# Fitting a minibinder to ferrous iron transport protein A

How does a small helical protein grip a surface that mixes greasy side chains, strand backbone and charged groups? It has to cover the nonpolar parts while offering partners to any polar groups it takes away from water. That is the problem at this site on ferrous iron transport protein A from Robiginitomaculaceae.

Target sequence: MTLRDLQKGCTARVTGFHYDDDELETRLREIGFAEGDEVELMHVGLFGQNPITVKLNGALIAMRKNEAGVVIIENPIT

Starting binder, 74 residues: PPSPEEKFEKNPEELRDAYYNYKAWILREDEELEETLEIVNAGIKVAKKLGLKELAKKFESLKKKVEEKIKKQQ

This is the structural model for those sequences.
């Protein structure tokens, strides 16, 4: 399950990153994504399009859906 | 495919979400600004049509910021 699959208003825990894109993982870690962190989906895209906005460590981060697809999550809480 | 204006008219609850998404987006992203401007213009038009004056003002302020970024890249 990835951050792309998280529903609006739900919070989940980051457990890792997809290994298919090492460069994108590095950028996401520089933004502040790390295993064990909680992330909340704050705003969805217009008709499921880019961008989405998540809350991570108290900051709102706008993301593309393909970036969200790299972030592995577990235990979504509604 | 429906235009951004048509999408907003059918789903006006998405206007506020779109505003905050694109406000955060232009702080991070310097590309796709012309597509962003299209969404913002549609947001202005629909918010005014629905009488959402505060939201229309928010979109108008965002439009100016997007236009400023586009000008800096030219």
């Amino acid at each position: 399950m990835t951050l792309r699959d998280l529903q609006k208003g739900c919070t989940a825990r980051v457990t890792g990153f997809h290994y298919d894109d090492d460069e994108l993982e590095t950028r996401l870690r520089e933004i502040g994504f790390a295993e064990g962190d909680e992330v909340e989906l704050m705003h969805v895209g217009l008709f499921g399009q880019n961008p989405i906005t998540v809350k991570l460590n108290g900051a709102l981060i706008a993301m593309r859906k393909n970036e969200a697809g790299v972030v592995i999550i577990e235990n979504p809480i509604t | 495919p429906p235009s951004p204006e048509e999408k907003f008219e059918k789903n006006p609850e998405e206007l506020r979400d779109a505003y905050y998404n694109y406000k955060a987006w232009i702080l991070r992203e310097d590309e796709e600004l012309e597509e962003t401007l299209e969404i913002v213009n549609a947001g202005i038009k629909v918010a005014k049509k629905l009488g959402l004056k505060e939201l229309a003002k928010k979109f108008e302020s965002l439009k100016k910021k997007v236009e400023e970024k586009i000008k800096k890249q030219q």

All structures and binding changes here come from computer prediction, with nothing measured at the bench. Each mutant is made from, and compared with, the best design so far, called the reference.

## Y20Q

Q: What happens when Tyr20, in the binder's second helix, becomes glutamine?

A: The mutant comes out level in the prediction. Glutamine rests against target His43 as tyrosine does, so the ring seems dispensable. The starting design remains the reference.

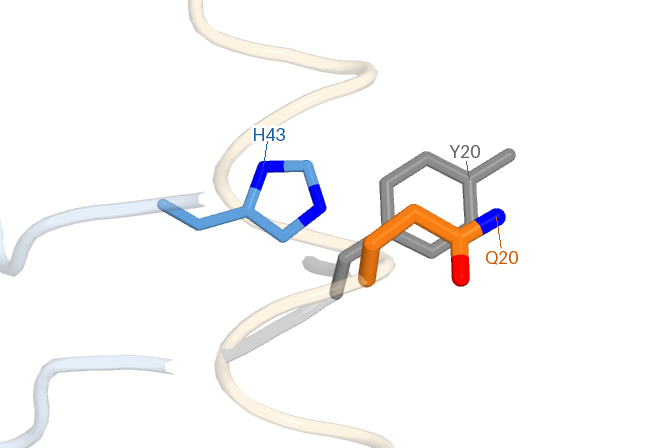
Y20Q beside target His43, with the old side chain gray, the new one orange and target residues blue. Throughout, dashed lines are the polar contacts of just the one model drawn; the text goes by what most predictions agree on, which may be fewer bonds.

## D17Y

Q: And if Asp17, a turn earlier, becomes tyrosine?

A: This one comes out behind. Aspartate forms a salt bridge with target Lys8 and a hydrogen bond with target His43. The mutant cannot be placed reliably, but losing the negative charge is a plausible cost.

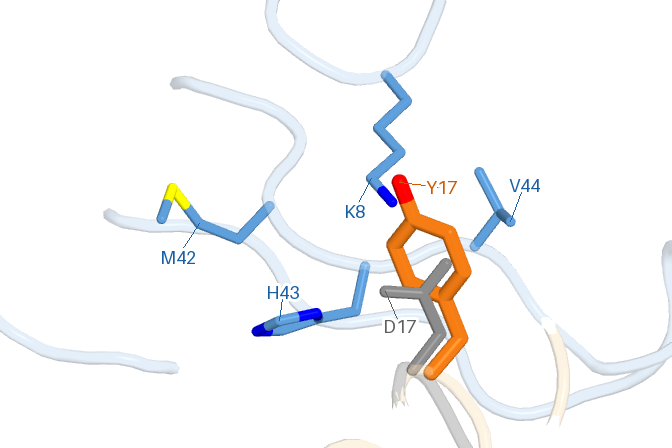
D17Y laid onto the earlier design's pose, with target Lys8, Met42, His43 and Val44.

## E32D

Q: Does shortening the binder's loop residue Glu32 to aspartate matter?

A: The prediction is about even. The salt bridge to target Arg64 goes, while the backbone of binder Asp30 gains a hydrogen bond to that arginine, perhaps compensating.

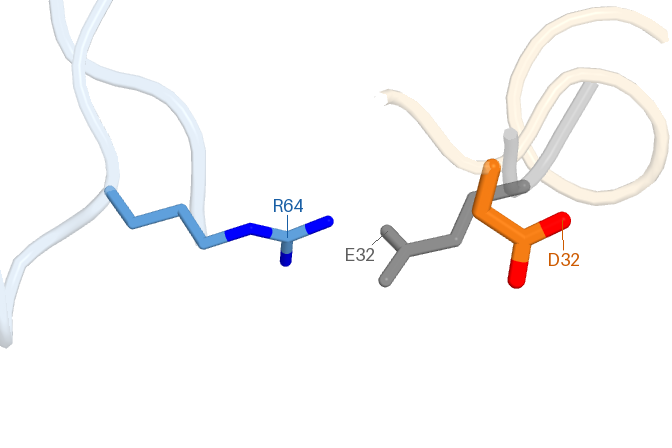
E32D with target Arg64.

## N21Y

Q: How does tyrosine fare in place of Asn21, in the binder's second helix?

A: It comes out far behind in the prediction. Asparagine hydrogen-bonds to the target backbone at Val44, Pro51 and Thr53, and to the Thr53 side chain. The mutant's placement is uncertain; a large ring probably cannot fit so close to the strands.

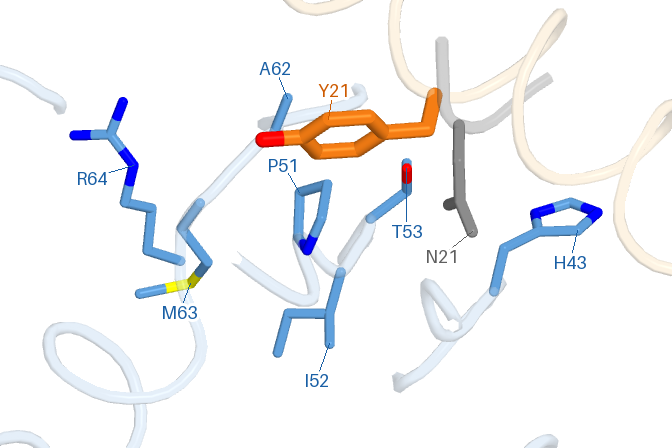
N21Y with target residues including His43, Pro51 and Thr53.

## A18S

Q: Suppose Ala18, on the same helix, gains a hydroxyl as serine?

A: The two designs finish level. Alanine has no lasting contact with the target, and serine only grazes target Leu46.

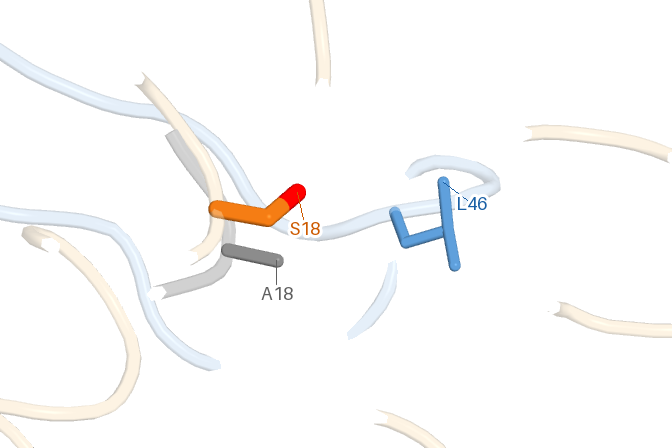
A18S with target Leu46.

## W25Q

Q: What does glutamine do in place of Trp25, further along this helix?

A: The prediction puts it far behind. Tryptophan lies across target Pro51, Ala62, Met63 and Arg64. No dependable pose emerges with glutamine, which presumably is too small and polar to cover that patch.

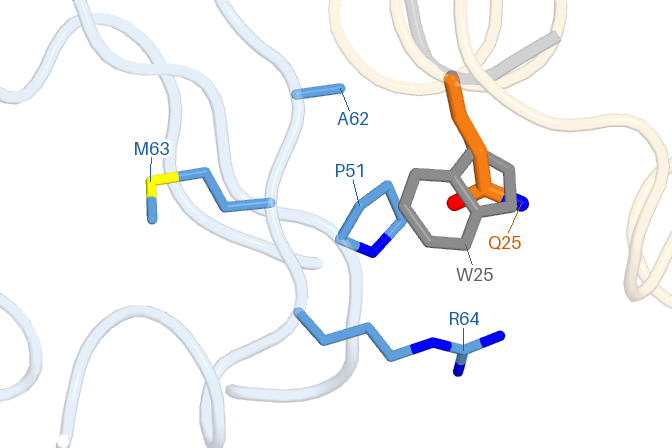
W25Q laid onto the earlier design's pose, with target Pro51, Ala62, Met63 and Arg64.

## W25V

Q: What about valine at binder position 25?

A: Valine comes out behind, with no trustworthy placement on the target. It is nonpolar but much smaller than tryptophan, which suggests that greasiness alone cannot cover the patch around target Pro51 and Ala62.

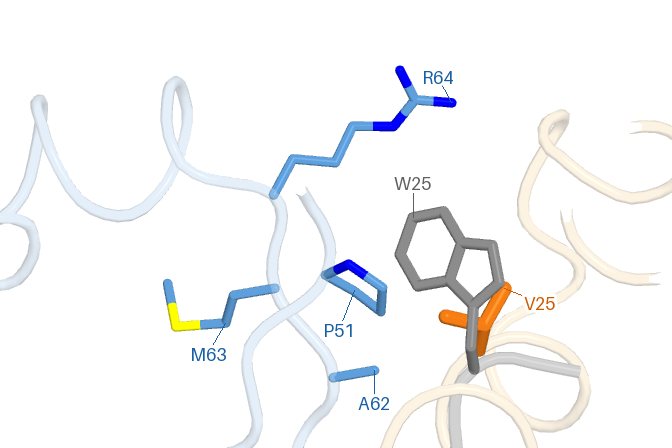
W25V with target Pro51, Ala62, Met63 and Arg64.

## N21V

Q: And valine for the binder's Asn21?

A: Here the prediction is level. Valine trades asparagine's hydrogen bonds for packing against target His43, Pro51 and Thr53, and binder Asp17 and Tyr22 lose hydrogen bonds too. Set beside the tyrosine result, this suggests that size matters more here than those particular bonds.

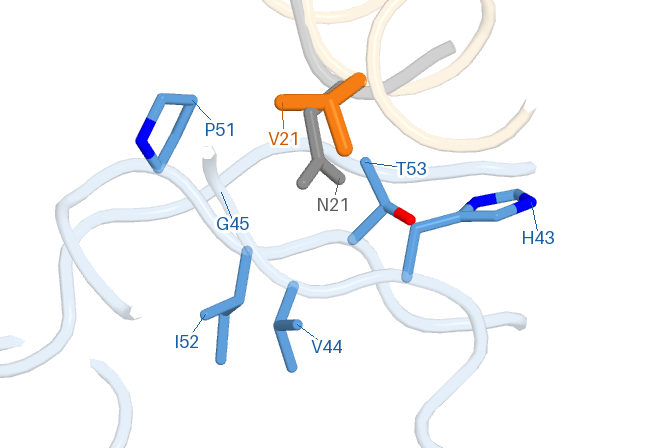
N21V with target residues including His43, Pro51 and Thr53.

## E32G

Q: What if the binder's Glu32 loses its side chain altogether?

A: Glycine comes out even with the reference. The salt bridge to target Arg64 disappears, but binder Glu31 forms one instead. Neighbouring acids in this loop appear able to substitute for each other.

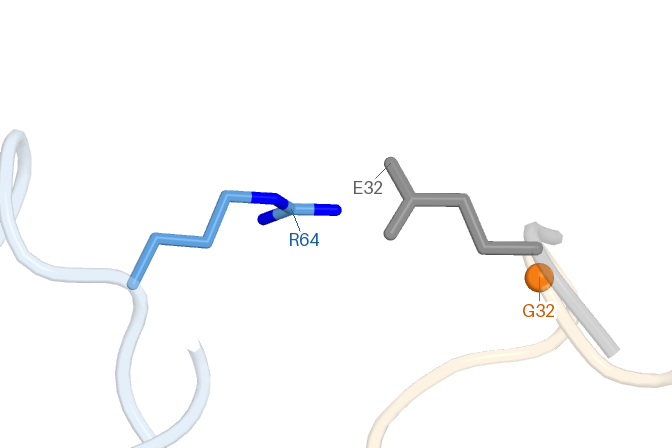
E32G with target Arg64.

## Y20M

Q: How does methionine compare with the binder's Tyr20?

A: Neither comes out ahead. The flexible, nonpolar chain leans on target His43, as tyrosine and glutamine do, so this contact seems undemanding about chemistry.

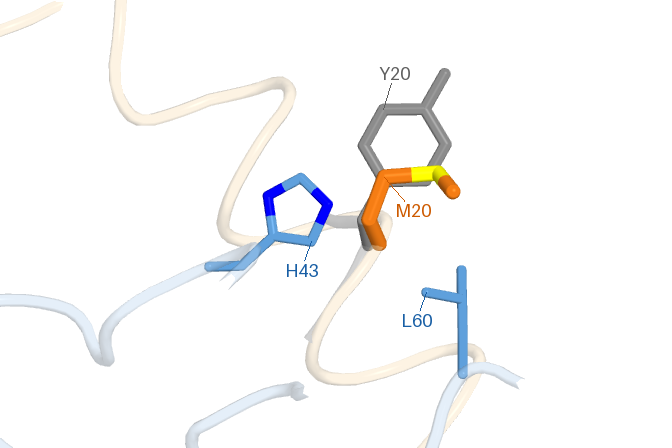
Y20M with target His43 and Leu60.

## E29Q

Q: What follows from neutralizing Glu29, in the binder's loop, to glutamine?

A: The predicted standing is about unchanged. Glutamate only brushes target Arg64 and glutamine makes no persistent contact, so there is apparently little to lose.

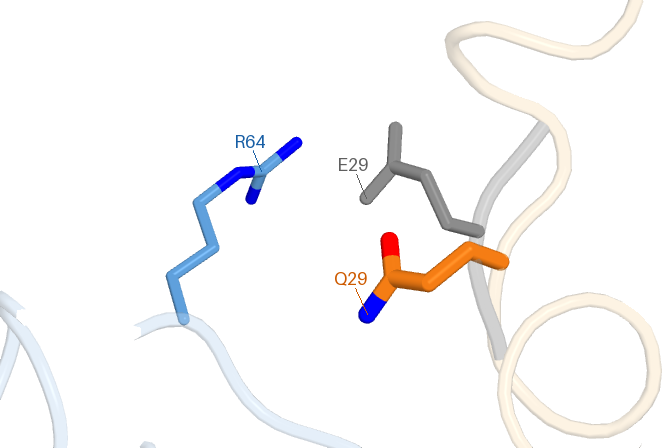
E29Q with target Arg64.

## W25I

Q: How does isoleucine fare in place of the binder's Trp25?

A: It lands far behind in the prediction, without a reliable pose. Like glutamine and valine, it lacks the broad, flat ring system that spans target Pro51 and Ala62 through Arg64, the likeliest reason all three trail.

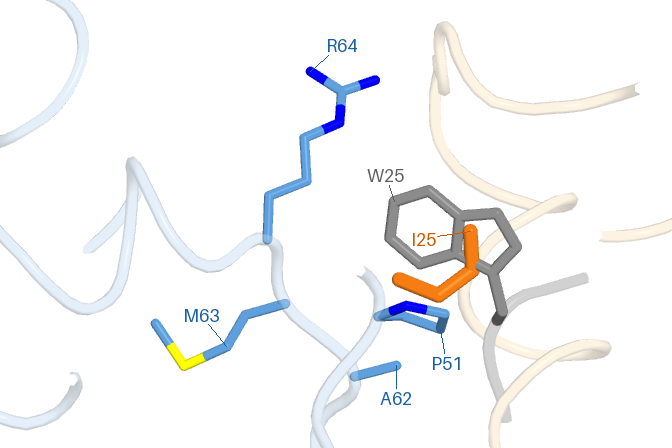
W25I with target Pro51, Ala62, Met63 and Arg64.

## E31A

Q: What happens when Glu31, in the binder's loop, is trimmed to alanine?

A: The mutant comes out ahead in the prediction and becomes the reference. Glu31 has no stable target contact, and alanine merely skims target Arg64. Binder Asp30, however, now engages that arginine through a salt bridge and a backbone hydrogen bond.

Removing a charge from this acidic loop may let it settle more favorably. The explanation is tentative, since binder Arg28 also approaches the like-charged target Arg64, and binder Glu14, Asn21 and Tyr22 give up some contact.

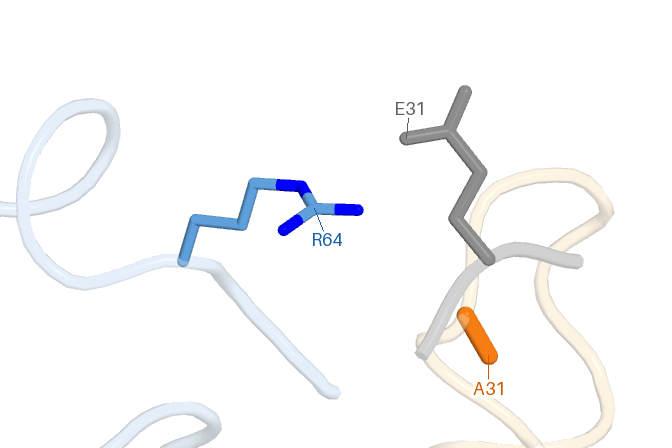
E31A with target Arg64, the old binder laid onto the new pose.

## K7V

Q: With E31A carried forward, what does valine do at Lys7 in the binder's first helix?

A: It comes out level. Lysine lies against target Leu46 and Phe47, whereas valine reaches only Phe47. Neither the charge nor the extra reach seems essential.

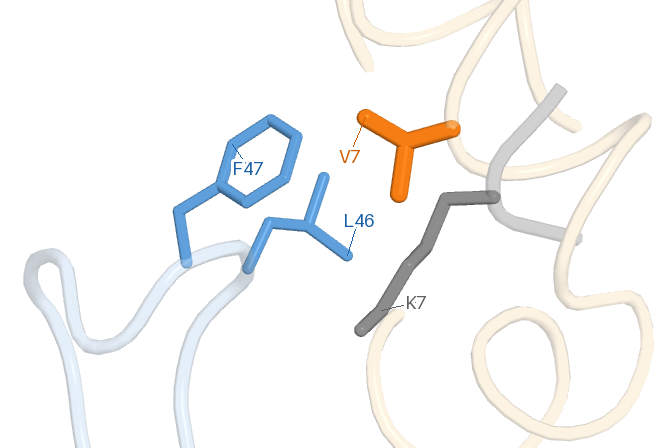
K7V with target Leu46 and Phe47.

## N21S

Q: What about serine in place of the binder's Asn21?

A: Serine comes out far ahead in the prediction and joins E31A in the reference. Asparagine touches target His43 and hydrogen-bonds to the target's backbone and Thr53. Serine gives up the backbone bonds, but nestles against both His43 and Thr53 and hydrogen-bonds to each.

Nearby, binder Glu14 gains a hydrogen bond and packing with target His43, and binder Trp25 now reaches target Asn50. A small hydroxyl side chain plausibly lets the helix seat better while satisfying polar partners. That reading also fits nonpolar valine being level and bulky tyrosine far behind, although both are judged without E31A.

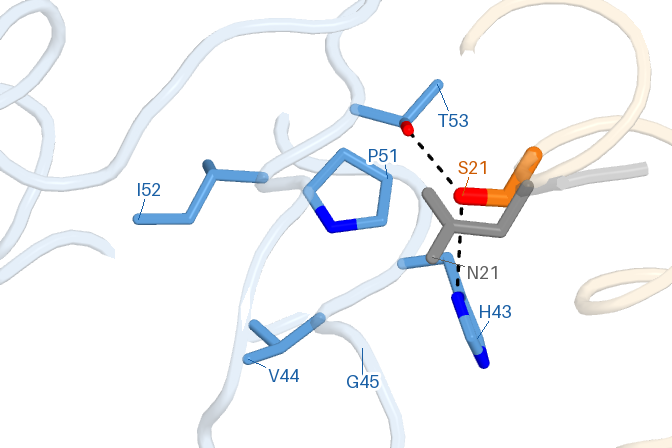
N21S with target residues including His43, Pro51 and Thr53.

## R16E

Q: What does reversing the charge at Arg16, in the binder's second helix, do?

A: Glutamate comes out behind in the prediction, and the reference stays. Neither residue makes steady contact with the target, so the contacts do not explain this result.

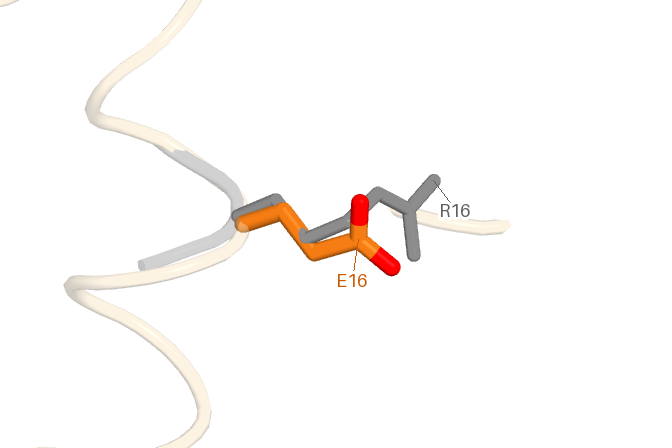
R16E, with no target residue close enough to be drawn.

## What this target wants from a binder

The best design overall is N21S/E31A, which comes out far ahead of the start and has a confidently predicted interface.

Final sequence: PPSPEEKFEKNPEELRDAYYSYKAWILREDAELEETLEIVNAGIKVAKKLGLKELAKKFESLKKKVEEKIKKQQ

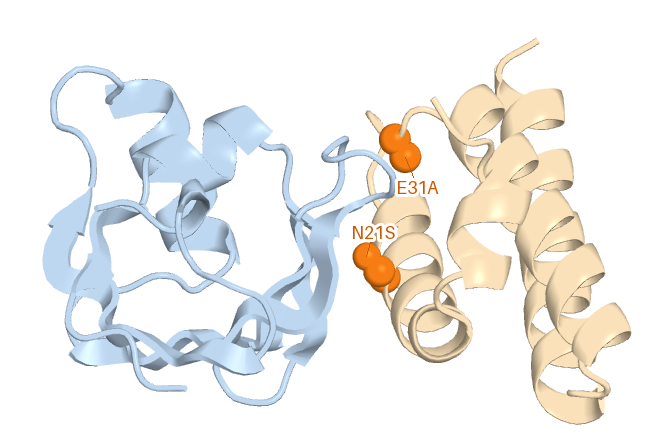
The whole final complex, target pale blue and binder pale orange, with side chains that differ from the start as orange spheres.

The predictions favor an interface carried by the binder's second helix. Position 25 prefers tryptophan's broad ring over target Asn50, Pro51, Ala62 and Arg64. Position 21 does best with small, polar serine facing target His43 and Thr53. At position 17, aspartate opposite target Lys8 is favored over tyrosine.

Around this centre, binder Lys7 and Phe8 cover target Leu46 and Phe47, and binder Arg28 pairs with target Glu67. The binder's loop offers acids to target Arg64, with some freedom in which one does so, and alanine is favored over glutamate at position 31. Binder positions 7, 18, 20, 29 and 32 tolerate the replacements tried.

For predicted binding, the things to avoid in the binder are a smaller side chain at 25, a bulky ring at 21, tyrosine for the acid at 17, and charge reversal at 16.